Q: A lone tyrosine sits among the glutamates and aspartates of this site on a bacterial metallopeptidase family protein.

The target is: MTREKFERLVAEALDALPLKFRAKMANIAVTVEGWPSVEDLESVGLDPEEDALYGLYHGVPLPEREFNYGNALPDRIVLYQDVIEEDAADEPEIREIAQETVVHEVGHYFGLSDEEMEEWEAGGWRE

The starting nanobody is: QVQLQESGGGLVQPGGSLRLSCAASGFTLDYYRTYWVRQAPEKGLEWVSTISGYEGSTYYKDSVKGRFTVSRDNAKNTLYLQMNSLKPEDAAQYYCARYDRDHGRALYRGQGTQVTVSS

Modelled complex:
């Protein structure tokens, strides 16, 4: 699909979050790229020749922020359109993977532990 | 943590049926996209079927459409692949898998279960 249509799917995924969570996301940039860079893959311990990511969170999770953090640069969530489209059978599946990816990276922004992330992805994000 | 265990393979004649099972632990199946993949001797992994999280949308490789059905039982946290009208080309080691979003495309999968189709 076009980059613009994919970006709209990502915006829809963010809008699906309950307001109580969306209200905490004012200082985060959400962007779309084609494929993760070698640097991005290596930063999370992946092999650029064999691995890829659907998305990635860059920043300082909310629980780790100091009181003067408001002067820092915005955090970023990136979705990798070409990776997602390569693994999806059709457009409805692209939308589903994008939703799952946004939810996952928002969990990192909230600084969730591995256990909390599992609860978050299992349905906690819908509360 | 995340573990998958496949079972239900065996020897069947062409035209026969099998139901594969995949018992999951460490996560709740109905919230995660999960897959069936297979590997025939001297071949790479081949995608067979997908069931999405939450909505349970199903997707199939063209060569198995109408013959295979993926499903899950949330009470047992178990994924199934019902295989009907089996052909010799379906013979393979079958794996269920879950995408690991923190480790790239790497999939959690079990040891697999062997399906053999012989006349």
């Amino acid at each position: 699909m076009t980059r613009e249509k994919f970006e709209r799917l990502v915006a829809e995924a963010l809008d699906a979050l309950p307001l109580k969570f969306r209200a905490k996301m004012a200082n985060i940039a959400v962007t779309v790229e084609g494929w993760p860079s070698v640097e991005d893959l290596e930063s999370v311990g992946l092999d650029p020749e064999e691995d890829a990511l659907y998305g990635l969170y860059h920043g300082v999770p909310l629980p780790e922020r100091e009181f003067n953090y408001g002067n820092a640069l915005p955090d970023r969530i990136v979705l990798y359109q070409d990776v997602i489209e390569e693994d999806a059978a059709d457009e409805p599946e692209i939308r589903e993977i994008a939703q799952e990816t946004v939810v996952h990276e928002v969990g990192h922004y909230f600084g969730l532990s591995d256990e909390e992330m599992e609860e978050w992805e299992a349905g906690g994000w819908r509360e | 943590q995340v573990q998958l265990q496949e079972s239900g393979g065996g020897l069947v004649q062409p035209g026969g049926s099998l139901r594969l099972s995949c018992a999951a632990s460490g996560f709740t199946l109905d919230y995660y996209r999960t897959y069936w993949v297979r590997q025939a001797p001297e071949k790479g992994l081949e995608w067979v079927s997908t069931i999405s999280g939450y909505e349970g949308s199903t997707y199939y490789k063209d060569s198995v459409k109408g013959r295979f059905t993926v499903s899950r039982d949330n009470a047992k946290n178990t994924l199934y692949l019902q295989m009907n009208s089996l052909k010799p080309e379906d013979a393979a080691q079958y794996y269920c898998a879950r995408y690991d979003r923190d480790h790239g495309r790497a999939l959690y999968r079990g040891q697999g279960t062997q399906v053999t189709v012989s006349s």

How do they meet?

A: That tyrosine is target Y54, and binder Y99 in CDR3 rests against it, while CDR1 and CDR2 face acidic helices. Numbering runs sequentially along each chain, not by an antibody scheme. All structures and binding effects here are computed rather than measured, and may be mistaken.

Q: Might Y to Q at position 59 be expected to weaken binding?

A: Yes, poorer binding is expected. Binder Y59 in CDR2 lies against target E93, and with glutamine the candidate has no reliable placement. The broad ring probably supplies packing that a slim amide cannot.

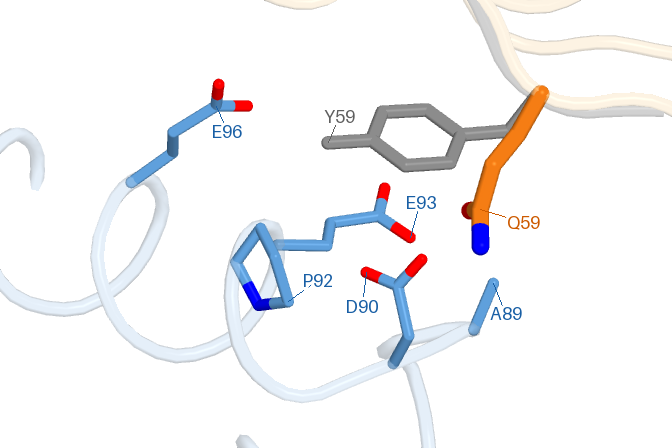
Y to Q at position 59 is overlaid on the earlier pose, with the old side chain gray, the new one orange and target residues, including E93, blue. The close-ups each come from a single predicted structure, whose polar contacts are dashed; the text follows the consensus of the predictions, so the two can differ.

Q: Is S to Y at position 57 an improvement?

A: No, it is predicted to be on par, so serine stays. Binder S57 in CDR2 hydrogen-bonds to target E96, which tyrosine only grazes. That bond appears dispensable.

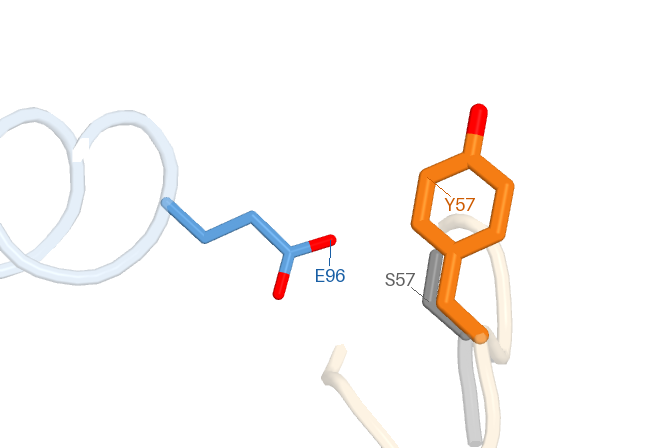
S to Y at position 57 is shown beside target E96.

Q: Would Y to E at position 59 improve our design?

A: No, a setback is predicted. The ring's contact with target E93 gives way to an uncertain binding arrangement. Glutamate removes aromatic surface and may also be repelled by this acidic patch.

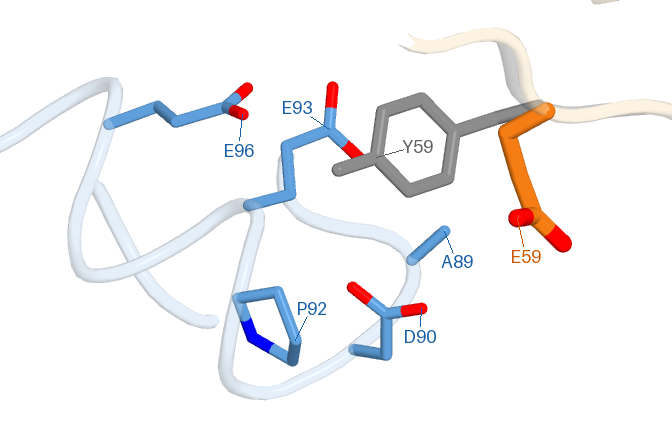
Y to E at position 59 is overlaid on the earlier pose near target D90, E93 and E96.

Q: Give me a call on G to E at position 104: keep, cut or indifferent?

A: Cut; predicted binding worsens. Binder G104 in CDR3 brushes target L46, A52 and L53, whereas the glutamate candidate finds no convincing fit. A charge is plausibly costly among those nonpolar side chains.

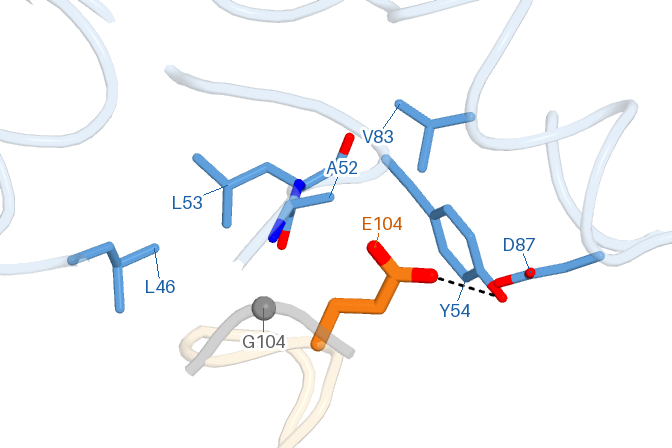
G to E at position 104 is shown with target L46, A52, L53 and D87.

Q: Were the binder to carry Y to A at position 59, how would it fare?

A: Likely worse than the starting design. Without the ring against target E93, the placement is again uncertain. Since glutamine, glutamate and alanine all fall short, lost tyrosine packing is a likelier common cause than charge.

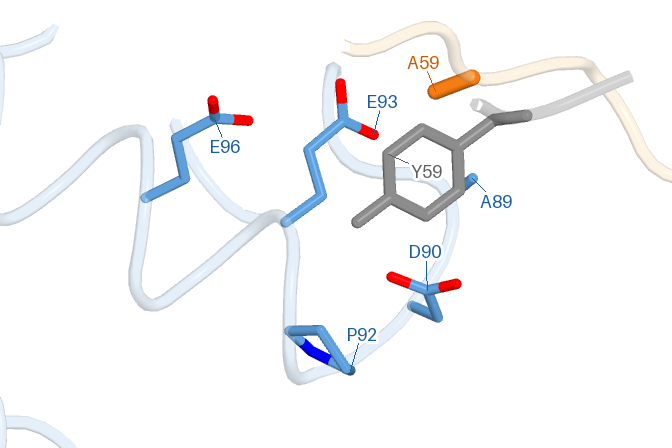
Y to A at position 59 is shown with target D90, E93 and E96.

Q: Might G to I at position 104 be expected to weaken binding?

A: No, it is predicted to bind better, and becomes the best design so far. Where glycine hardly reaches the target loop, isoleucine nestles against target A52, L53 and Y54, probably filling a hydrophobic space. Elsewhere, binder H103 gains packing with target L46 and binder R101 with target E121, though binder R33 loses its salt bridge to target E96.

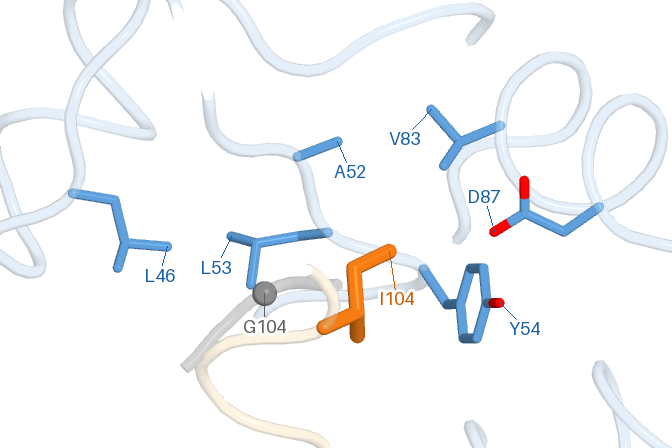
G to I at position 104 is shown with target A52, L53 and Y54.

Q: With I104 carried forward, is G to R at position 53 an improvement?

A: No, it is a predicted step backward. Binder G53 in CDR2 skims target E100; arginine presses against it and forms a salt bridge with target E121. However, the binder shifts, parting its Y31 from target A122 and its own Y54 from target E100. That rearrangement may cost more than the new contacts repay.

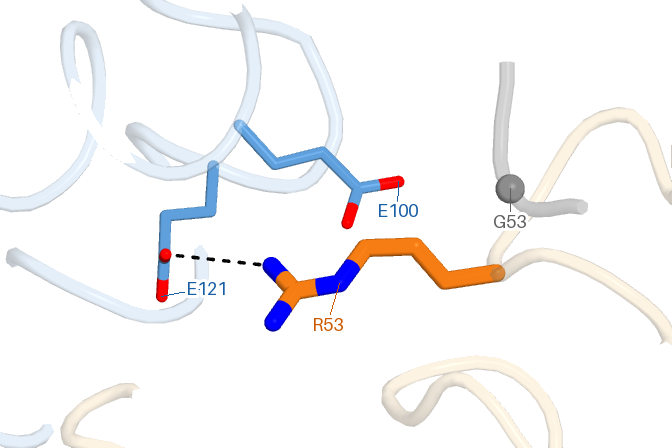
G to R at position 53 is shown with target E100 and E121.

Q: Would R to S at position 33 improve on the best design so far?

A: No, a large setback is predicted. Binder R33 in CDR1 pairs with the charge of target E93 and lies along target I97 and E100. Serine offers neither that charge nor that reach, and no dependable complex emerges.

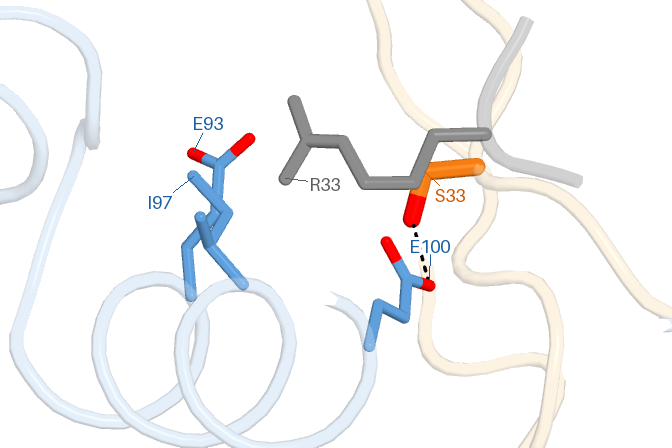
R to S at position 33 is shown with target E93, I97 and E100.

Q: What is the call on R to W at position 33?

A: Cut; computed binding worsens greatly. Arginine's salt bridge to target E93 is no longer possible, and the candidate cannot be placed with confidence. Bulk alone apparently cannot replace a long, flexible, positive side chain against this acidic helix.

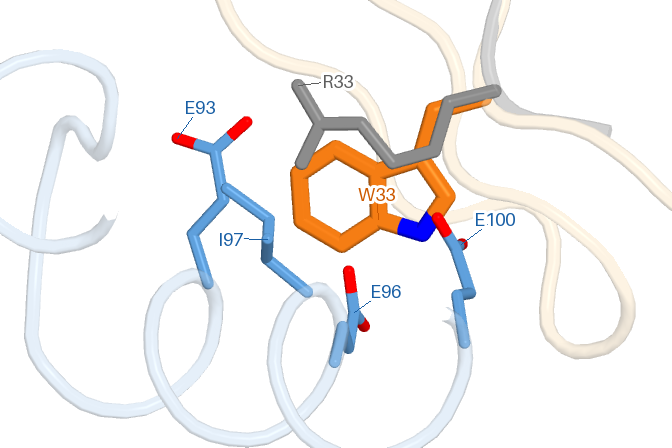
R to W at position 33 is overlaid on the earlier pose near target E93, E96, I97 and E100.

Q: How would the binder fare with H to W at position 103?

A: Likely far worse than the best design so far. Binder H103 in CDR3 leans on target L46 and hydrogen-bonds to target D51. Tryptophan leaves the binding geometry unresolved, perhaps because its larger ring cannot fit beside this loop.

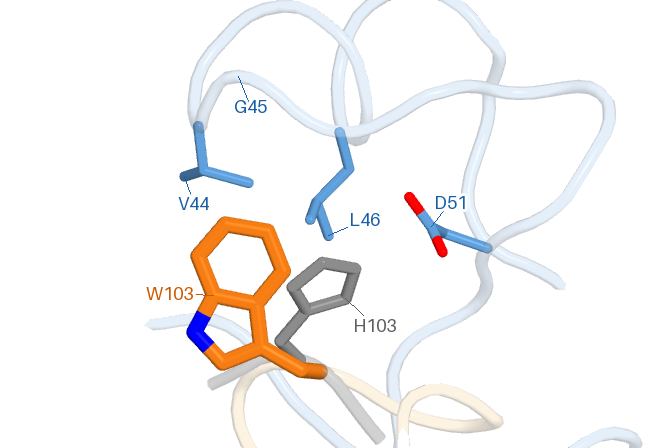
H to W at position 103 is shown with target L46 and D51.

Q: Might H to D at position 103 be expected to weaken binding?

A: No, predicted binding is similar, and histidine stays. Aspartate retains contact with target L46 and trades the hydrogen bond to target D51 for one to the backbone of target A52, which also bonds to the backbone of binder I104. Bringing a negative charge near target D51 may cancel those gains.

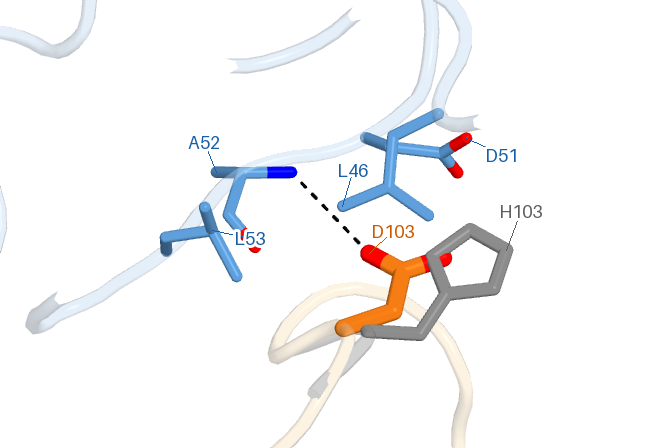
H to D at position 103 is shown with target L46, D51 and A52.

Q: Is Y to F at position 32 an improvement?

A: No, it is modelled as on par, so tyrosine remains. Binder Y32 in CDR1 touches and hydrogen-bonds to target E121. Phenylalanine lacks the hydroxyl but lies against target E118, E121 and A122, while binder R33 and R98 gain salt bridges to target E96 and E118, respectively. The exchange seems to balance.

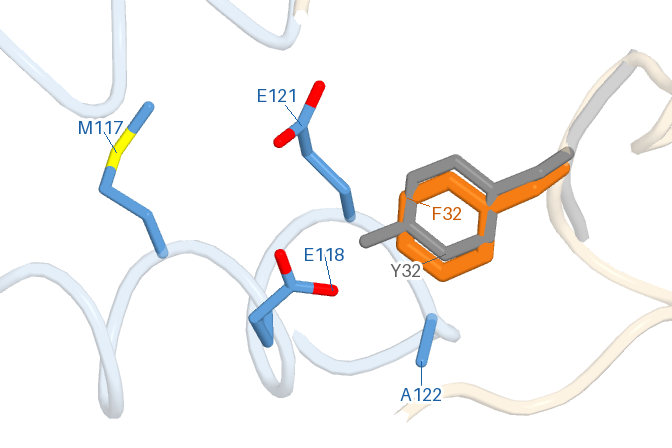
Y to F at position 32 is shown with target E118, E121 and A122.

Q: Would switching to the candidate with Y to P at position 99 help?

A: No, the prediction is a lateral change, and it is not adopted. Binder Y99 rests on target Y54 and hydrogen-bonds to target E100, while proline makes no lasting target contact. Binder H103 gains packing with target D51, but the contacts do not really explain why the loss is tolerated.

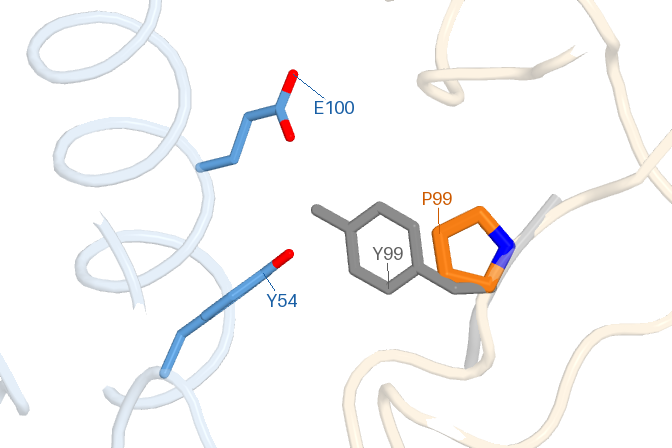
Y to P at position 99 is shown with target Y54 and E100.

Q: Keep, cut or indifferent on I to L at position 104?

A: Cut; modelled binding worsens. Leucine meets target A52, L53 and Y54 just as isoleucine does, but binder H103 loses its hydrogen bond to target D51, and binder Y54 leaves target E100. Isoleucine's branch near the backbone may hold CDR3 in a more suitable shape.

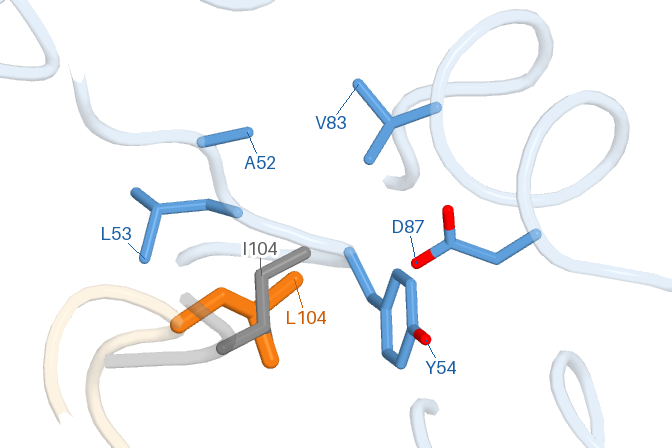
I to L at position 104 is shown with target A52, L53 and Y54.

Q: Were the binder to carry Y to S at position 31, how would it fare?

A: Likely better, making this the best design so far. Binder Y31 in CDR1 sits against target A122 and bonds to its backbone; serine tucks against target E118 and A122. Salt bridges form between binder R33 and target E96, and between binder E55 and target R126, and E55 is no longer close to the like charge of target E96. The smaller residue may let the loops settle more favorably, despite some lost packing elsewhere.

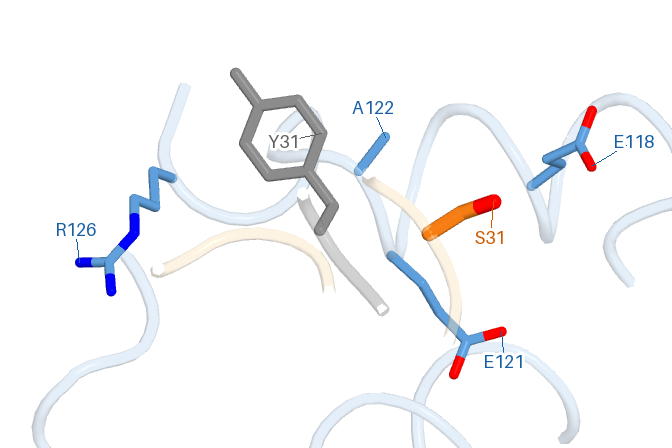
Y to S at position 31 is shown with target E118, A122 and R126.

Q: With S31 and I104 in place, might R to L at position 101 be expected to weaken binding?

A: No, better binding is expected, and the substitution is kept. Binder R101 in CDR3 forms a salt bridge with target E121, bonds to the backbone of target E100 and touches target H104. Leucine gives up the polar links and lies against target Y54 and H104, while binder Y99 gains packing and a hydrogen bond with target Y54. A nonpolar side chain seems to suit these rings better.

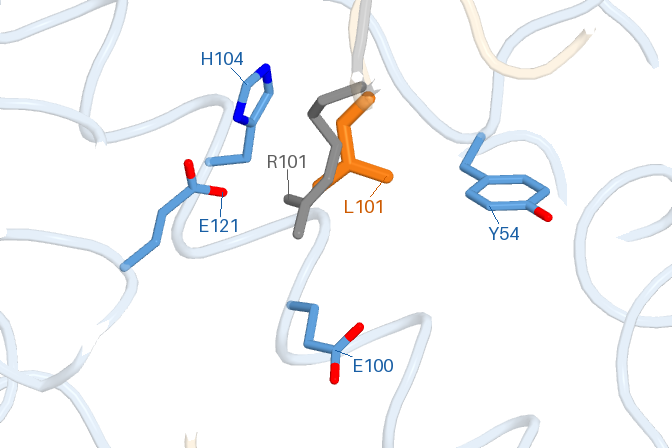
R to L at position 101 is shown with target Y54, E100, H104 and E121.

Q: Which design is best overall?

A: It combines Y to S at position 31, R to L at position 101 and G to I at position 104. It is predicted to bind far better than the start, with moderate confidence in the modelled interface.

Its sequence is: QVQLQESGGGLVQPGGSLRLSCAASGFTLDSYRTYWVRQAPEKGLEWVSTISGYEGSTYYKDSVKGRFTVSRDNAKNTLYLQMNSLKPEDAAQYYCARYDLDHIRALYRGQGTQVTVSS

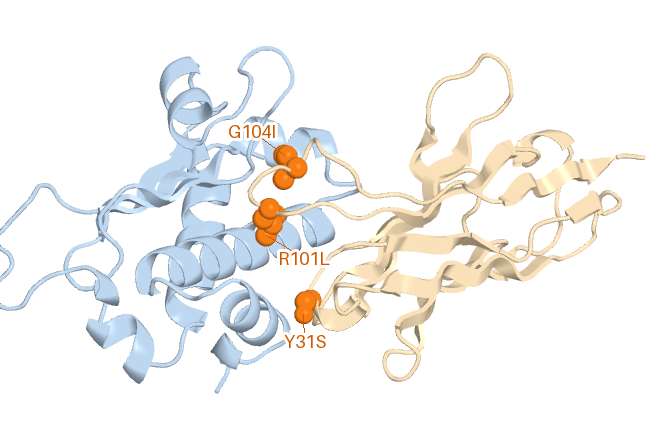
The whole final complex is shown with the target pale blue, the binder pale orange and the side chains that differ from the start as orange spheres.

Q: What does this target want from a binder?

A: The predictions favor nonpolar packing around target Y54, despite the acidic surroundings: leucine at binder position 101, and isoleucine at 104, where even leucine falls short. Against the helix bearing target E93, they favor arginine at binder position 33 and tyrosine at 59. Small serine is preferred to tyrosine at 31, and either histidine or aspartate suits 103. Binder D102 bonds to target H104 and H108, and binder R105 pairs with target E86 and D87, though no candidate tests their importance.

Binder positions 32, 57 and 99 tolerate the substitutions tried, with no expected gain. The predictions argue against replacing binder R33 or Y59, putting glutamate at 104, or introducing tryptophan at 103 or arginine at 53, even though that arginine adds a salt bridge.